The starting design was an antibody Fv modelled against the RNA chaperone Hfq from Bacillus.

Target: MATAERQAKQSEVKKKPSQHRVQNTYLQRHVGHTLVCLLNSKTKVKGKLLEYDTYTLLLETPEGEEFLVFKHHIELIKKIKAE

Starting design: VH: QVQLVQSGAEVKKPGSSVKVSCKASGGTFKNYIVGWVRQAPGQGLEWVGSVDTAYGEINYARKFQGRVTITADKSSNIAYMELTSLRFEDTAVYYCARLPDPSLGFRNPSERYEEEVWGQGTTVTVSS VL: QSALTQPPSASGSPGQSVTISCTGTYNDYRYYDHVSWYQQHAGKVPKLMIFEDSKRRSGVPDRFSGSKSGNTASLTVSGLQAEDEADYYCSSWDLLADIMVFGGGTKLTVL

Here is the predicted structure of the unmutated complex.
């Protein structure tokens, strides 16, 4: 009883809506898809979203090069328009 | 050194289609944007659309959405622009261009601008 | 109507300077890239002269200079010569739509 209740409470805390709910839903839906990130510097970075955490996206180029993009430098994210 | 050689002039009837080719000679389209620009007689430059060959990304100007198809074959270095449902106002010179890809921001884009090159243009005349 | 507005014409006498403006007319200016300038002589293909607002392409004389302040870019042609008579277009990428936008063009006449 106490163990199951603690696990339920921990699960509830993890599922609790956060100030990042829209962001997390969007990113989770697009793992494995190629994204375009428009940075605050007007630089665009493109790559397949491999994974993400609170502060970063891990992207991969078509050639297999991986790089981190730090979220606080991102103005917009969209999926590429491919044929 | 790199030249873009476009297909010859076309005379088309309203309602038909045209497909213009653009071949890179002495270079490649790989990791460039291949753009298409048109210019009606006595008018300015107008963007049609492009393909980003690094990511397969296609973007069309809103005016042409639904009537244009742009493709590029990186292995043959030939790009195509097909425009359908032709109208009299589609009469123009159509240029292809190999342009730097701004999304490669951790490369030096200034060096890539030295590699910009335009084809000679293809005159498309829509006439009854 | 272009998001980039240029005067339709400009003129100057040999040896003088002429400045051609290119003004953005859109409310979300930060989604447009740096400005490029193209020169087009009658019957010829456009030629990239200036990129990244102010950088000259190799082989472009240093009497061609570009600048940008706010939402207005400028091309200045100093020491005007007869061969500078051409149409000039500004351009910029719409970074959100990934399309290039051209200004309406300016016909430069050397008097």
């Amino acid at each position: 009883m106490a163990t199951a209740e603690r696990q339920a409470k921990q699960s509830e805390v993890k599922k609790k809506p956060s100030q990042h709910r829209v962001q997390n839903t969007y990113l989770q839906r697009h793992v494995g898809h190629t994204l375009v990130c428009l940075l605050n510097s007007k630089t665009k970075v493109k790559g397949k979203l491999l994974e993400y955490d609170t502060y970063t996206l891990l992207l991969e180029t078509p050639e297999g090069e991986e790089f981190l993009v730090f979220k606080h430098h991102i103005e917009l994210i969209k999926k590429i328009k491919a044929e | 050194q790199v030249q873009l050689v476009q297909s010859g002039a076309e005379v088309k009837k309203p309602g038909s289609s045209v497909k213009v080719s653009c071949k890179a000679s002495g270079g490649t389209f790989k990791n460039y944007i291949v753009g298409w620009v048109r210019q009606a007689p006595g008018q300015g430059l107008e963007w049609v659309g492009s393909v980003d060959t690094a990511y397969g990304e296609i973007n069309y100007a809103r005016k042409f959405q639904g009537r244009v198809t742009i493709t590029a074959d990186k292995s043959s270095n030939i790009a195509y622009m097909e425009l359908t449902s032709l109208r009299f106002e589609d009469t123009a010179v159509y240029y292809c261009a190999r342009l730097p890809d701004p999304s490669l921001g951790f490369r030096n884009p200034s060096e890539r601008y030295e590699e910009e090159v335009w084809g000679q243009g293809t005159t498309v005349t829509v006439s009854s | 109507q272009s998001a980039l507005t240029q005067p339709p014409s400009a003129s100057g006498s040999p040896g003088q300077s002429v400045t051609i403006s290119c003004t953005g007319t859109y409310n979300d200016y930060r989604y447009y890239d740096h400005v490029s300038w193209y020169q087009q002589h009658a019957g010829k293909v456009p030629k990239l002269m200036i990129f990244e607002d102010s950088k000259r392409r190799s082989g472009v004389p240093d009497r061609f200079s570009g600048s940008k302040s706010g939402n207005t870019a400028s091309l200045t042609v100093s020491g005007l010569q007869a061969e500078d008579e051409a149409d000039y277009y500004c351009s910029s990428w719409d970074l959100l739509a990934d399309i290039m936008v051209f200004g309406g063009g300016t016909k430069l006449t050397v008097l």

The binding effects described here are plausible, but they and the structures were computed, not measured. Binder residues carry H: (heavy) or L: (light) and are numbered sequentially along each chain; unprefixed residues belong to the target.

The Fv sat across a lysine-rich surface of strands and loops. In CDR-H2, H:Asp52 and H:Glu57 formed salt bridges with Lys46, while H:Tyr55 packed beside it. From CDR-H3, H:Ser103 met Lys46 and H:Phe106 lay against Phe67. The light chain covered Leu38, Lys42 and Leu76 with L:Tyr31, L:Leu95 and L:Leu96, and L:Asp98 paired with Lys44 and Lys78. Each mutant was built on and compared with the reference, the best design up to that point.

## Mutant 1: H:I58M/L:R30S

H:Ile58, in CDR-H2, shared a backbone hydrogen bond with Lys81 and packed against Glu83. L:Arg30, in CDR-L1, grazed Lys42 and Glu75. Predicted binding was on par with the reference's, and neither substitution was kept. The methionine only brushed Lys81 and the serine had no lasting contact, but new hydrogen bonds from H:Glu57 and H:Asn59 to Lys81 may have compensated.

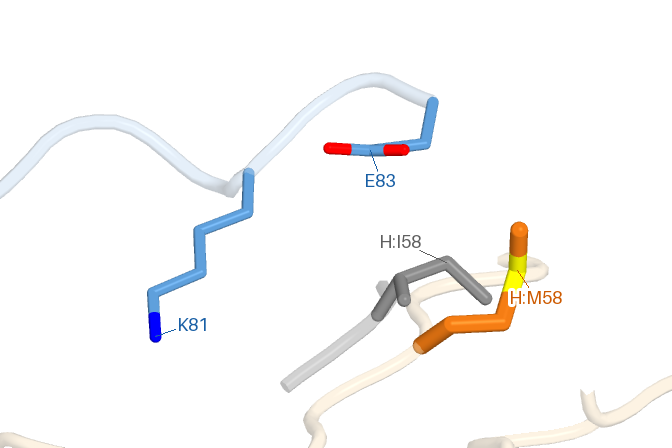
H:I58M near Lys81 and Glu83, with the old side chain gray, the new one orange and target residues blue. The close-ups each come from a single predicted structure, whose polar contacts are dashed; the discussion ignores those that don't recur across predictions.

## Mutant 2: H:D52S/L:R30L

H:Asp52 formed a salt bridge with Lys46, and L:Arg30 lay at the margin by Lys42 and Glu75. The model suggested that the pair hindered recognition, so it was dropped. No reliable binding pose emerged. Since L:Arg30 had already tolerated serine, losing the carboxylate beside Lys46 was the likelier cause, though it was not tested alone.

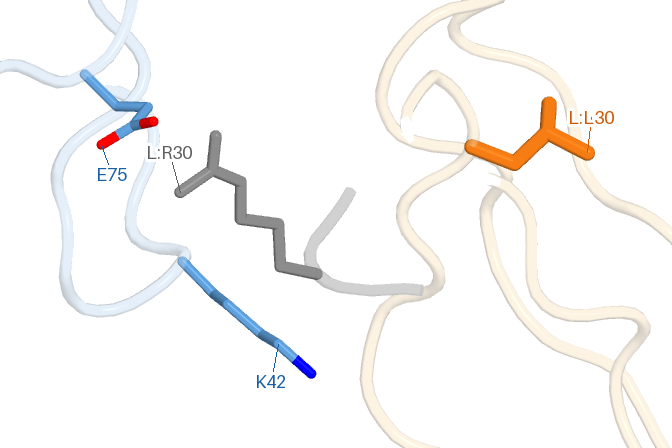
L:R30L laid onto the reference pose, with Lys42 and Glu75.

## Mutant 3: H:Y55F

H:Tyr55 packed against Thr34, Lys46 and Pro62 and hydrogen-bonded to the Lys46 backbone. Predicted affinity was maintained, and the reference stood. Phenylalanine gave up the hydrogen bond, kept the packing and added Ile80, suggesting that the ring mattered more than its hydroxyl.

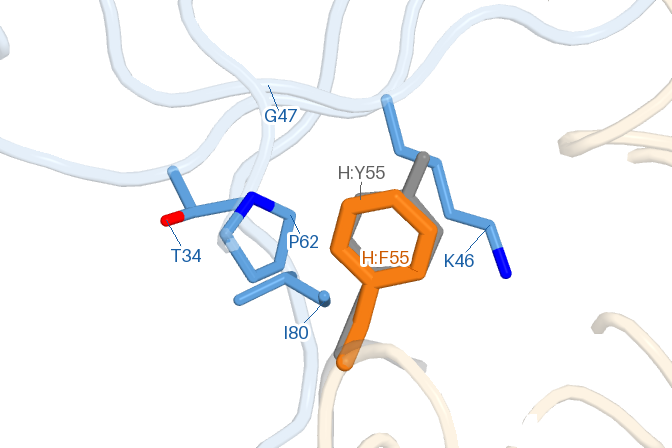
H:Y55F among Thr34, Lys46, Gly47, Pro62 and Ile80.

## Mutant 4: H:N31H/L:D98T

H:Asn31, in CDR-H1, just reached Glu63, while L:Asp98, in CDR-L3, made salt bridges to Lys44 and Lys78. Binding was expected to be weaker than the reference's, and the pair was discarded. The pose was too uncertain to assign contacts. Threonine cannot supply the charge that paired with those lysines, a plausible cause, although the histidine may have contributed.

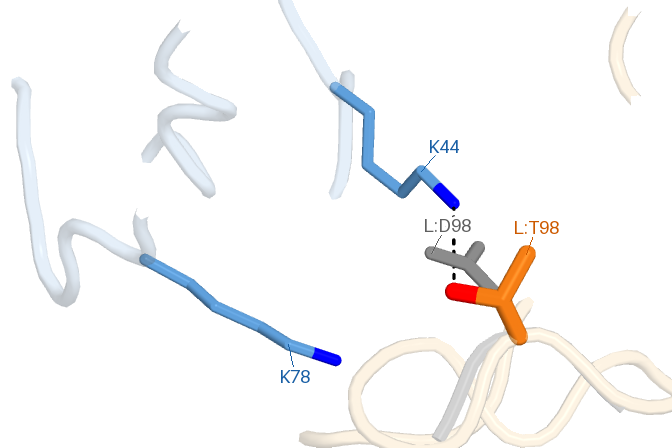
L:D98T with Lys44 and Lys78.

## Mutant 5: H:G56Y/H:D101S

H:Gly56, in CDR-H2, skirted the target's tail at Lys81, Ala82 and Glu83; H:Asp101, in CDR-H3, grazed Lys46. Modelled recognition was essentially unaffected, and the reference stayed. The tyrosine only brushed Ala82, and the serine found no stable partner. H:Leu104 gained packing against Val45 and Phe67, perhaps offsetting contacts lost by H:Ile58 and H:Ser103.

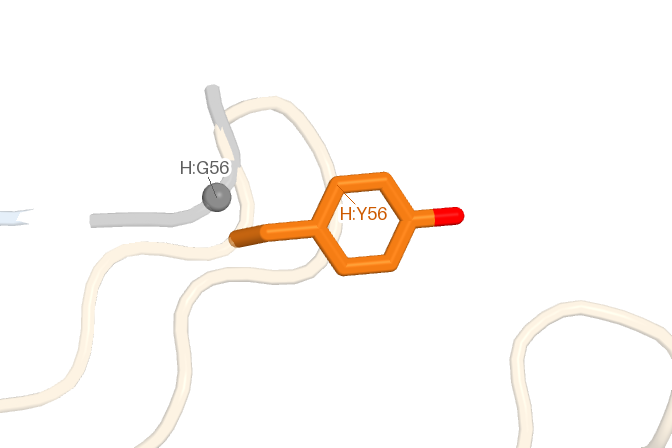
H:G56Y, with no target residue close enough to draw.

## Mutant 6: H:N108D

H:Asn108, in CDR-H3, had no consistent contact with the target. Computed affinity held level, so the substitution was set aside. Aspartate made no contact either, and was probably too far from the lysines for its charge to help.

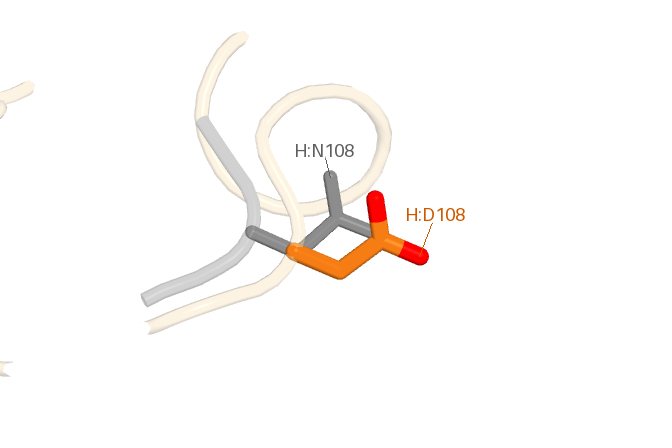
H:N108D, with no target residue within drawing range.

## Mutant 7: L:L96I

L:Leu96, in CDR-L3, packed against Leu76 and made a backbone hydrogen bond with Lys78. Expected binding matched the reference's, which remained in place. Isoleucine preserved both interactions, as seemed reasonable for a hydrophobic side chain of the same size.

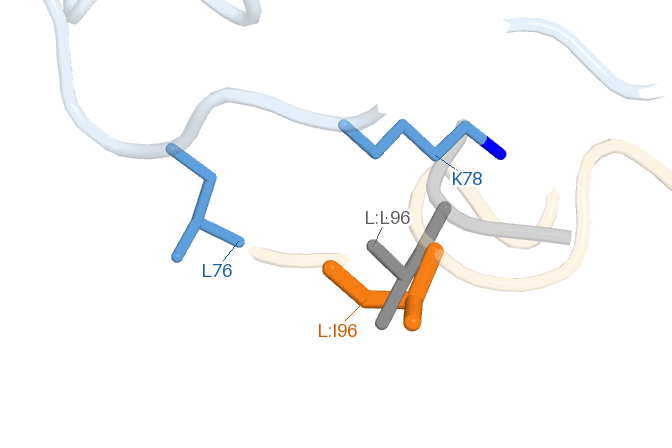
L:L96I beside Leu76 and Lys78.

## Mutant 8: H:Y55F/H:P102T

H:Tyr55 lay against Thr34, Lys46 and Pro62, hydrogen-bonding to the Lys46 backbone, and H:Pro102, in CDR-H3, grazed Lys44. The model suggested enhanced recognition, and this mutant became the reference.

Phenylalanine again added Ile80, while threonine still only brushed Lys44. H:Lys30 gained a salt bridge to Glu63, H:Glu57 replaced H:Ile58 in bonding to the Lys81 backbone, and L:Asp98 traded Lys78 for Lys46. L:Tyr32 lost a backbone hydrogen bond with Lys42. Because H:Y55F alone had been neutral, H:P102T appeared necessary, alone or in combination, perhaps by letting CDR-H3 settle differently.

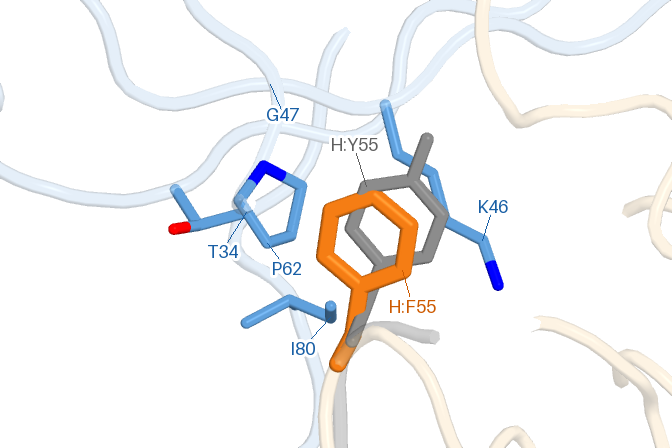
H:Y55F with Thr34, Lys46, Gly47, Pro62 and Ile80.

## Mutant 9: H:N108D

In the new reference, H:Asn108 still lacked a steady partner. Predicted affinity was unchanged, and the substitution was not retained. Aspartate again stayed off the target, so the shifts elsewhere had apparently not brought this position into play.

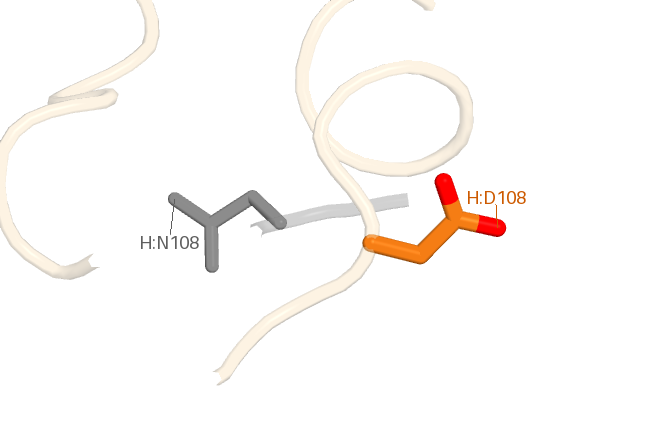
H:N108D, with no target residue near enough to show.

## Mutant 10: H:S103D/L:Y32D

H:Ser103 packed along the strand at Lys44, Val45 and Lys46, while L:Tyr32, in CDR-L1, lightly touched Lys42. Binding was expected to be far weaker, and the pair was rejected. No dependable pose remained. Acids might seem suited to so many lysines, but an aspartate pressed against the strand could be crowded and stripped of water. Loss of the tyrosine ring could also have been responsible.

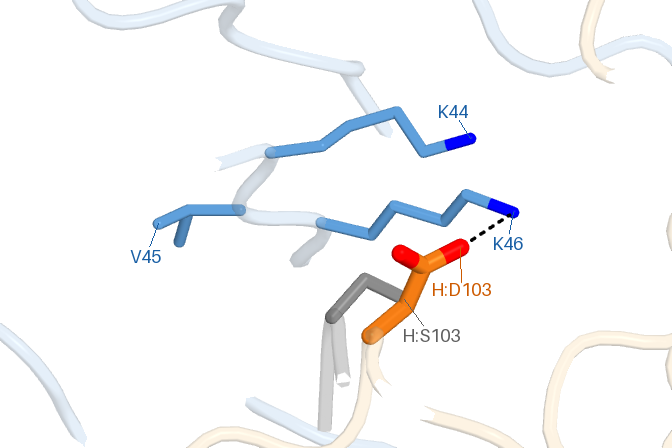
H:S103D by Lys44, Val45 and Lys46.

## Mutant 11: H:I58R/H:G105Y

H:Ile58 now only skimmed Lys81 and Glu83, and H:Gly105, in CDR-H3, had no persistent contact. The model suggested no real effect on recognition, leaving the reference unchanged. Arginine packed against Glu83 and hydrogen-bonded to its backbone. The tyrosine and H:Phe106 both gained packing on Phe67, and L:Tyr32 recovered its bond with Lys42. The contacts did not explain why these additions brought no benefit.

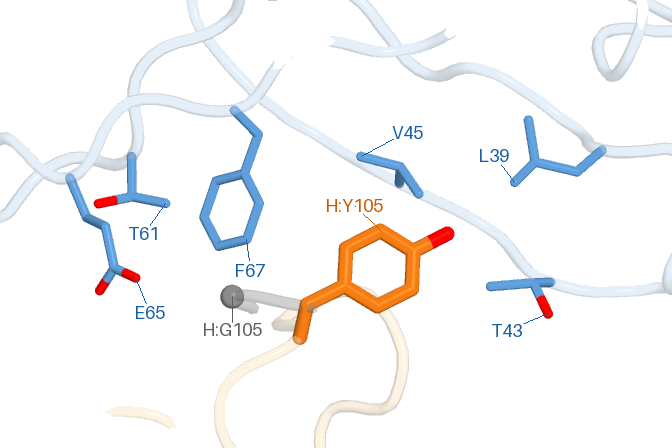
H:G105Y near Val45, Thr61, Glu65 and Phe67.

## Mutant 12: H:A54G/L:L95S

H:Ala54, in CDR-H2, grazed Pro62, and L:Leu95, in CDR-L3, packed against Lys42 and Lys44. Predicted affinity worsened, and neither substitution went forward. Glycine still brushed Pro62, but serine left both lysines and touched Leu38 instead. H:Phe55 shifted from Ile80 toward Gly47 and Thr61, and the H:Lys30 salt bridge disappeared. Leucine probably suited the lysines' nonpolar stems better than serine, though glycine may also have loosened CDR-H2.

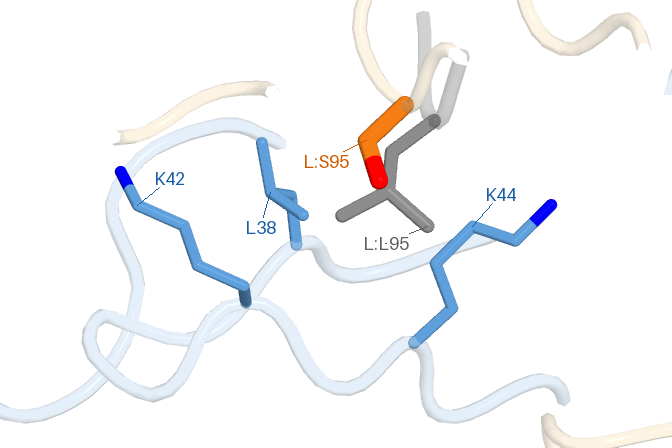
L:L95S with Leu38, Lys42 and Lys44.

## Mutant 13: H:G105P

H:Gly105 had no side chain and no regular contact with the target. Binding was expected to be stronger, and the mutant became the reference. Proline packed against Thr61 and Phe67, and H:Phe106 gained contact with Phe67 too. Tyrosine had also reached Phe67, alongside H:I58R, without a gain, so proline's advantage may have come from its compact fit or from stiffening the loop.

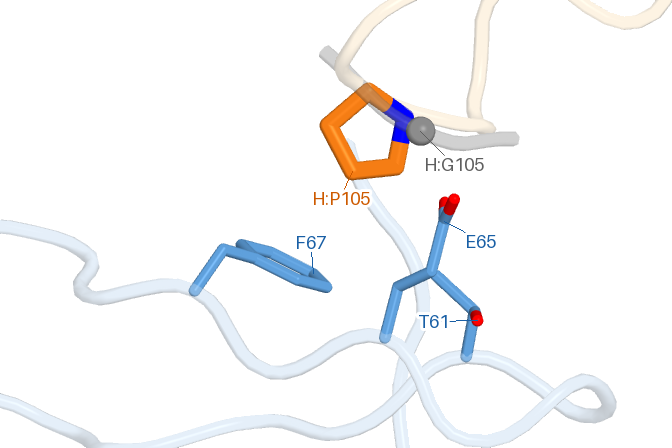
H:G105P near Thr61, Glu65 and Phe67.

## Mutant 14: L:Y29L/L:L96Y

L:Tyr29, in CDR-L1, grazed Lys42, while L:Leu96 now packed against Leu38 and kept its backbone bond with Lys78. Modelled recognition stayed about the same, and the pair was not adopted. L:Leu29 had no lasting contact, whereas L:Tyr96 spread across Leu38, Leu76 and Lys78 with the bond intact. The site seemed to accept a larger ring without rewarding it, unless the two substitutions cancelled.

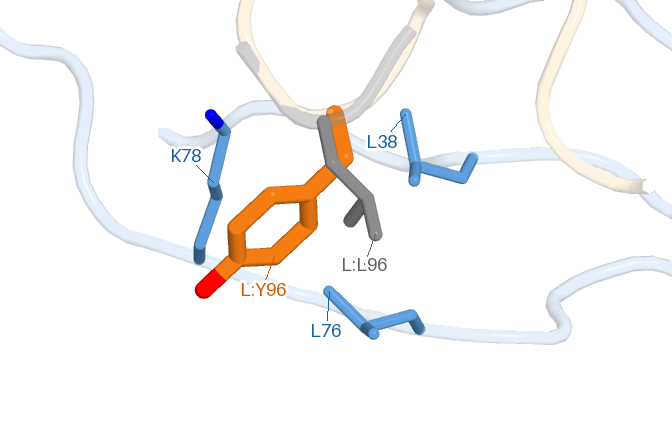
L:L96Y with Leu38, Leu76 and Lys78.

## Mutant 15: L:D33Y

L:Asp33, in CDR-L1, made only glancing contact with Lys42. Computed affinity was maintained, and the reference was kept. Tyrosine packed against Lys42, so a weak charge attraction may simply have been exchanged for packing of similar value.

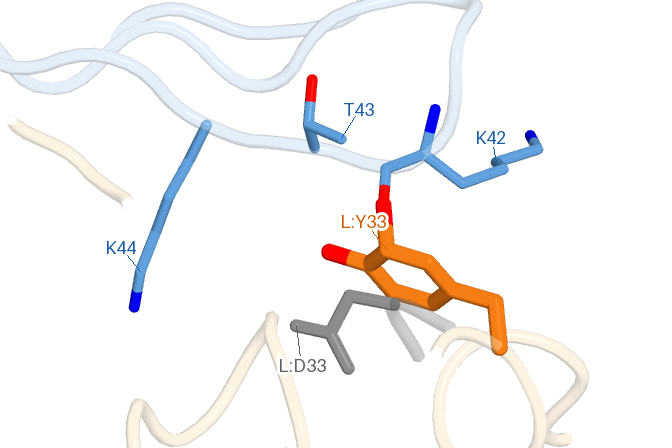
L:D33Y near Lys42, Thr43 and Lys44.

## Mutant 16: H:F55Q/L:R30D

H:Phe55 packed against Thr34, Lys46, Pro62 and Ile80; L:Arg30 had no stable contact. Expected binding fell far below the reference's, and the pair was discarded. Glutamine kept Lys46 and Pro62 but lost Thr34 and Ile80, while aspartate merely brushed Lys42. L:Tyr31 and L:Leu96 picked up some packing, to no avail. Replacing the ring with a flexible, polar side chain was the likelier cause, although the charge reversal was not tested separately.

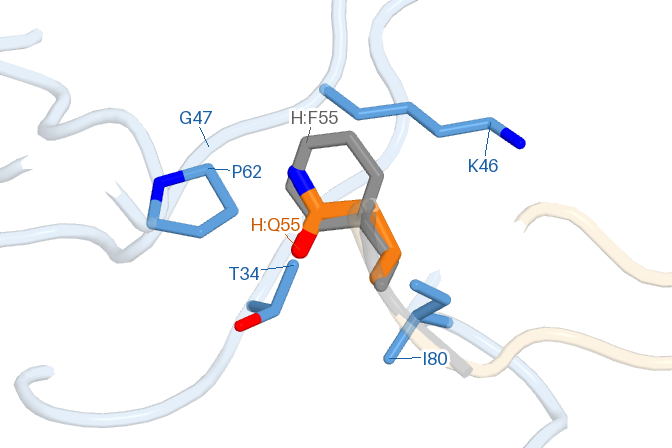
H:F55Q among Thr34, Lys46, Gly47, Pro62 and Ile80.

## Mutant 17: H:G56S/L:R30K

Neither H:Gly56 nor L:Arg30 consistently touched the target. The model suggested that recognition was unaffected, and the reference stood. Serine stayed clear, lysine grazed Lys42, and L:Tyr31 gained packing on Leu38. Both substitutions were mild and peripheral, which probably limited their effect.

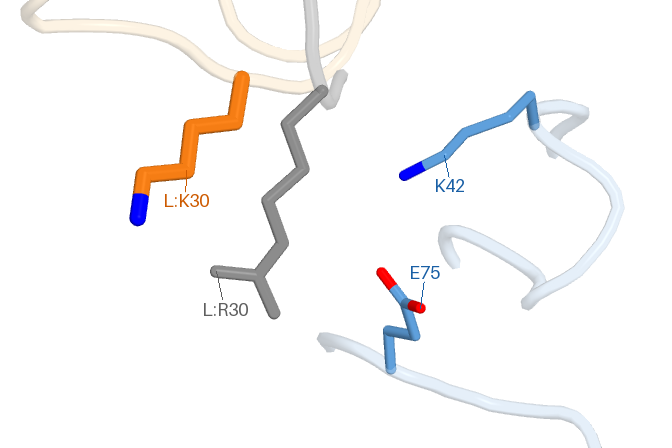
L:R30K with Lys42 and Glu75.

## Mutant 18: L:D33S/L:L96I

L:Asp33 grazed Lys42, and L:Leu96 packed against Leu38 with a backbone hydrogen bond to Lys78. Predicted affinity improved, and both substitutions were kept.

The new residues made the same contacts as the old, but neighboring L:His34 now packed against Lys42 and hydrogen-bonded to the Ser41 backbone. A small serine may have let it approach; removing the charge with tyrosine had not helped. L:L96I had been neutral alone, but on an earlier reference, so the credit could not be firmly assigned.

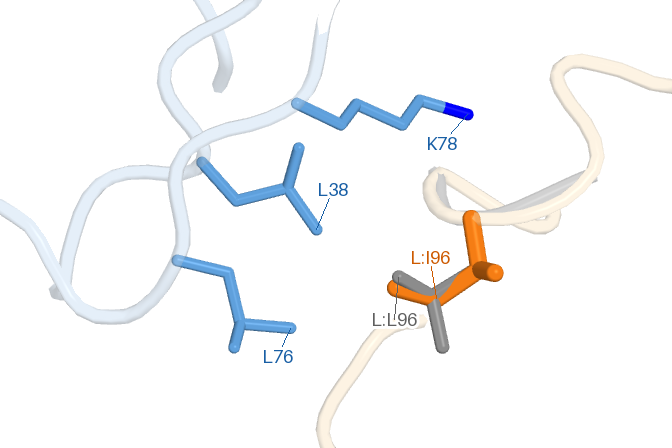
L:L96I with Leu38, Leu76 and Lys78.

## The best design

Mutant 18 was the best overall, carrying H:Y55F/H:P102T/H:G105P/L:D33S/L:L96I. Its predicted binding was far stronger than the starting design's, and its interface was modelled with moderate confidence.

Final design: VH: QVQLVQSGAEVKKPGSSVKVSCKASGGTFKNYIVGWVRQAPGQGLEWVGSVDTAFGEINYARKFQGRVTITADKSSNIAYMELTSLRFEDTAVYYCARLPDTSLPFRNPSERYEEEVWGQGTTVTVSS VL: QSALTQPPSASGSPGQSVTISCTGTYNDYRYYSHVSWYQQHAGKVPKLMIFEDSKRRSGVPDRFSGSKSGNTASLTVSGLQAEDEADYYCSSWDLIADIMVFGGGTKLTVL

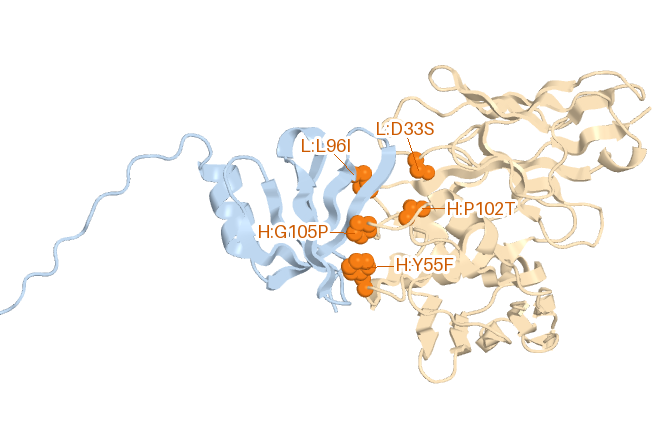
The final complex, with the target pale blue, the binder pale orange and side chains that differ from the start as orange spheres.

## What the target wants

The predictions favored acids placed to pair directly with the central lysines: H:Asp52 and H:Glu57 at Lys46, and L:Asp98 at Lys44 and Lys46. Around these they favored nonpolar packing, with an aromatic ring at H:55 against Thr34, Lys46 and Pro62, proline at H:105 beside H:Phe106 over Phe67, and leucine at L:95 along Leu38 and Lys42 to Lys44. L:96 accepted leucine, isoleucine or tyrosine while keeping its backbone bond with Lys78.

Small polar residues featured at H:102, H:103 and L:33, with H:Ser103 bonding backbone to backbone with Lys46. At the edges, H:Lys30 and H:Asn31 engaged Glu63, and L:His34 held the loop at Ser41.

The predictions argued against removing the acids at H:52 or L:98, making H:55 or L:95 polar, and putting aspartate at H:103 and L:32, though each warning came from a double mutant. Substitutions at H:56, H:58 and H:108 offered little. On this lysine-rich face, the models favored well-placed charges and close packing over simply adding acid or bulk.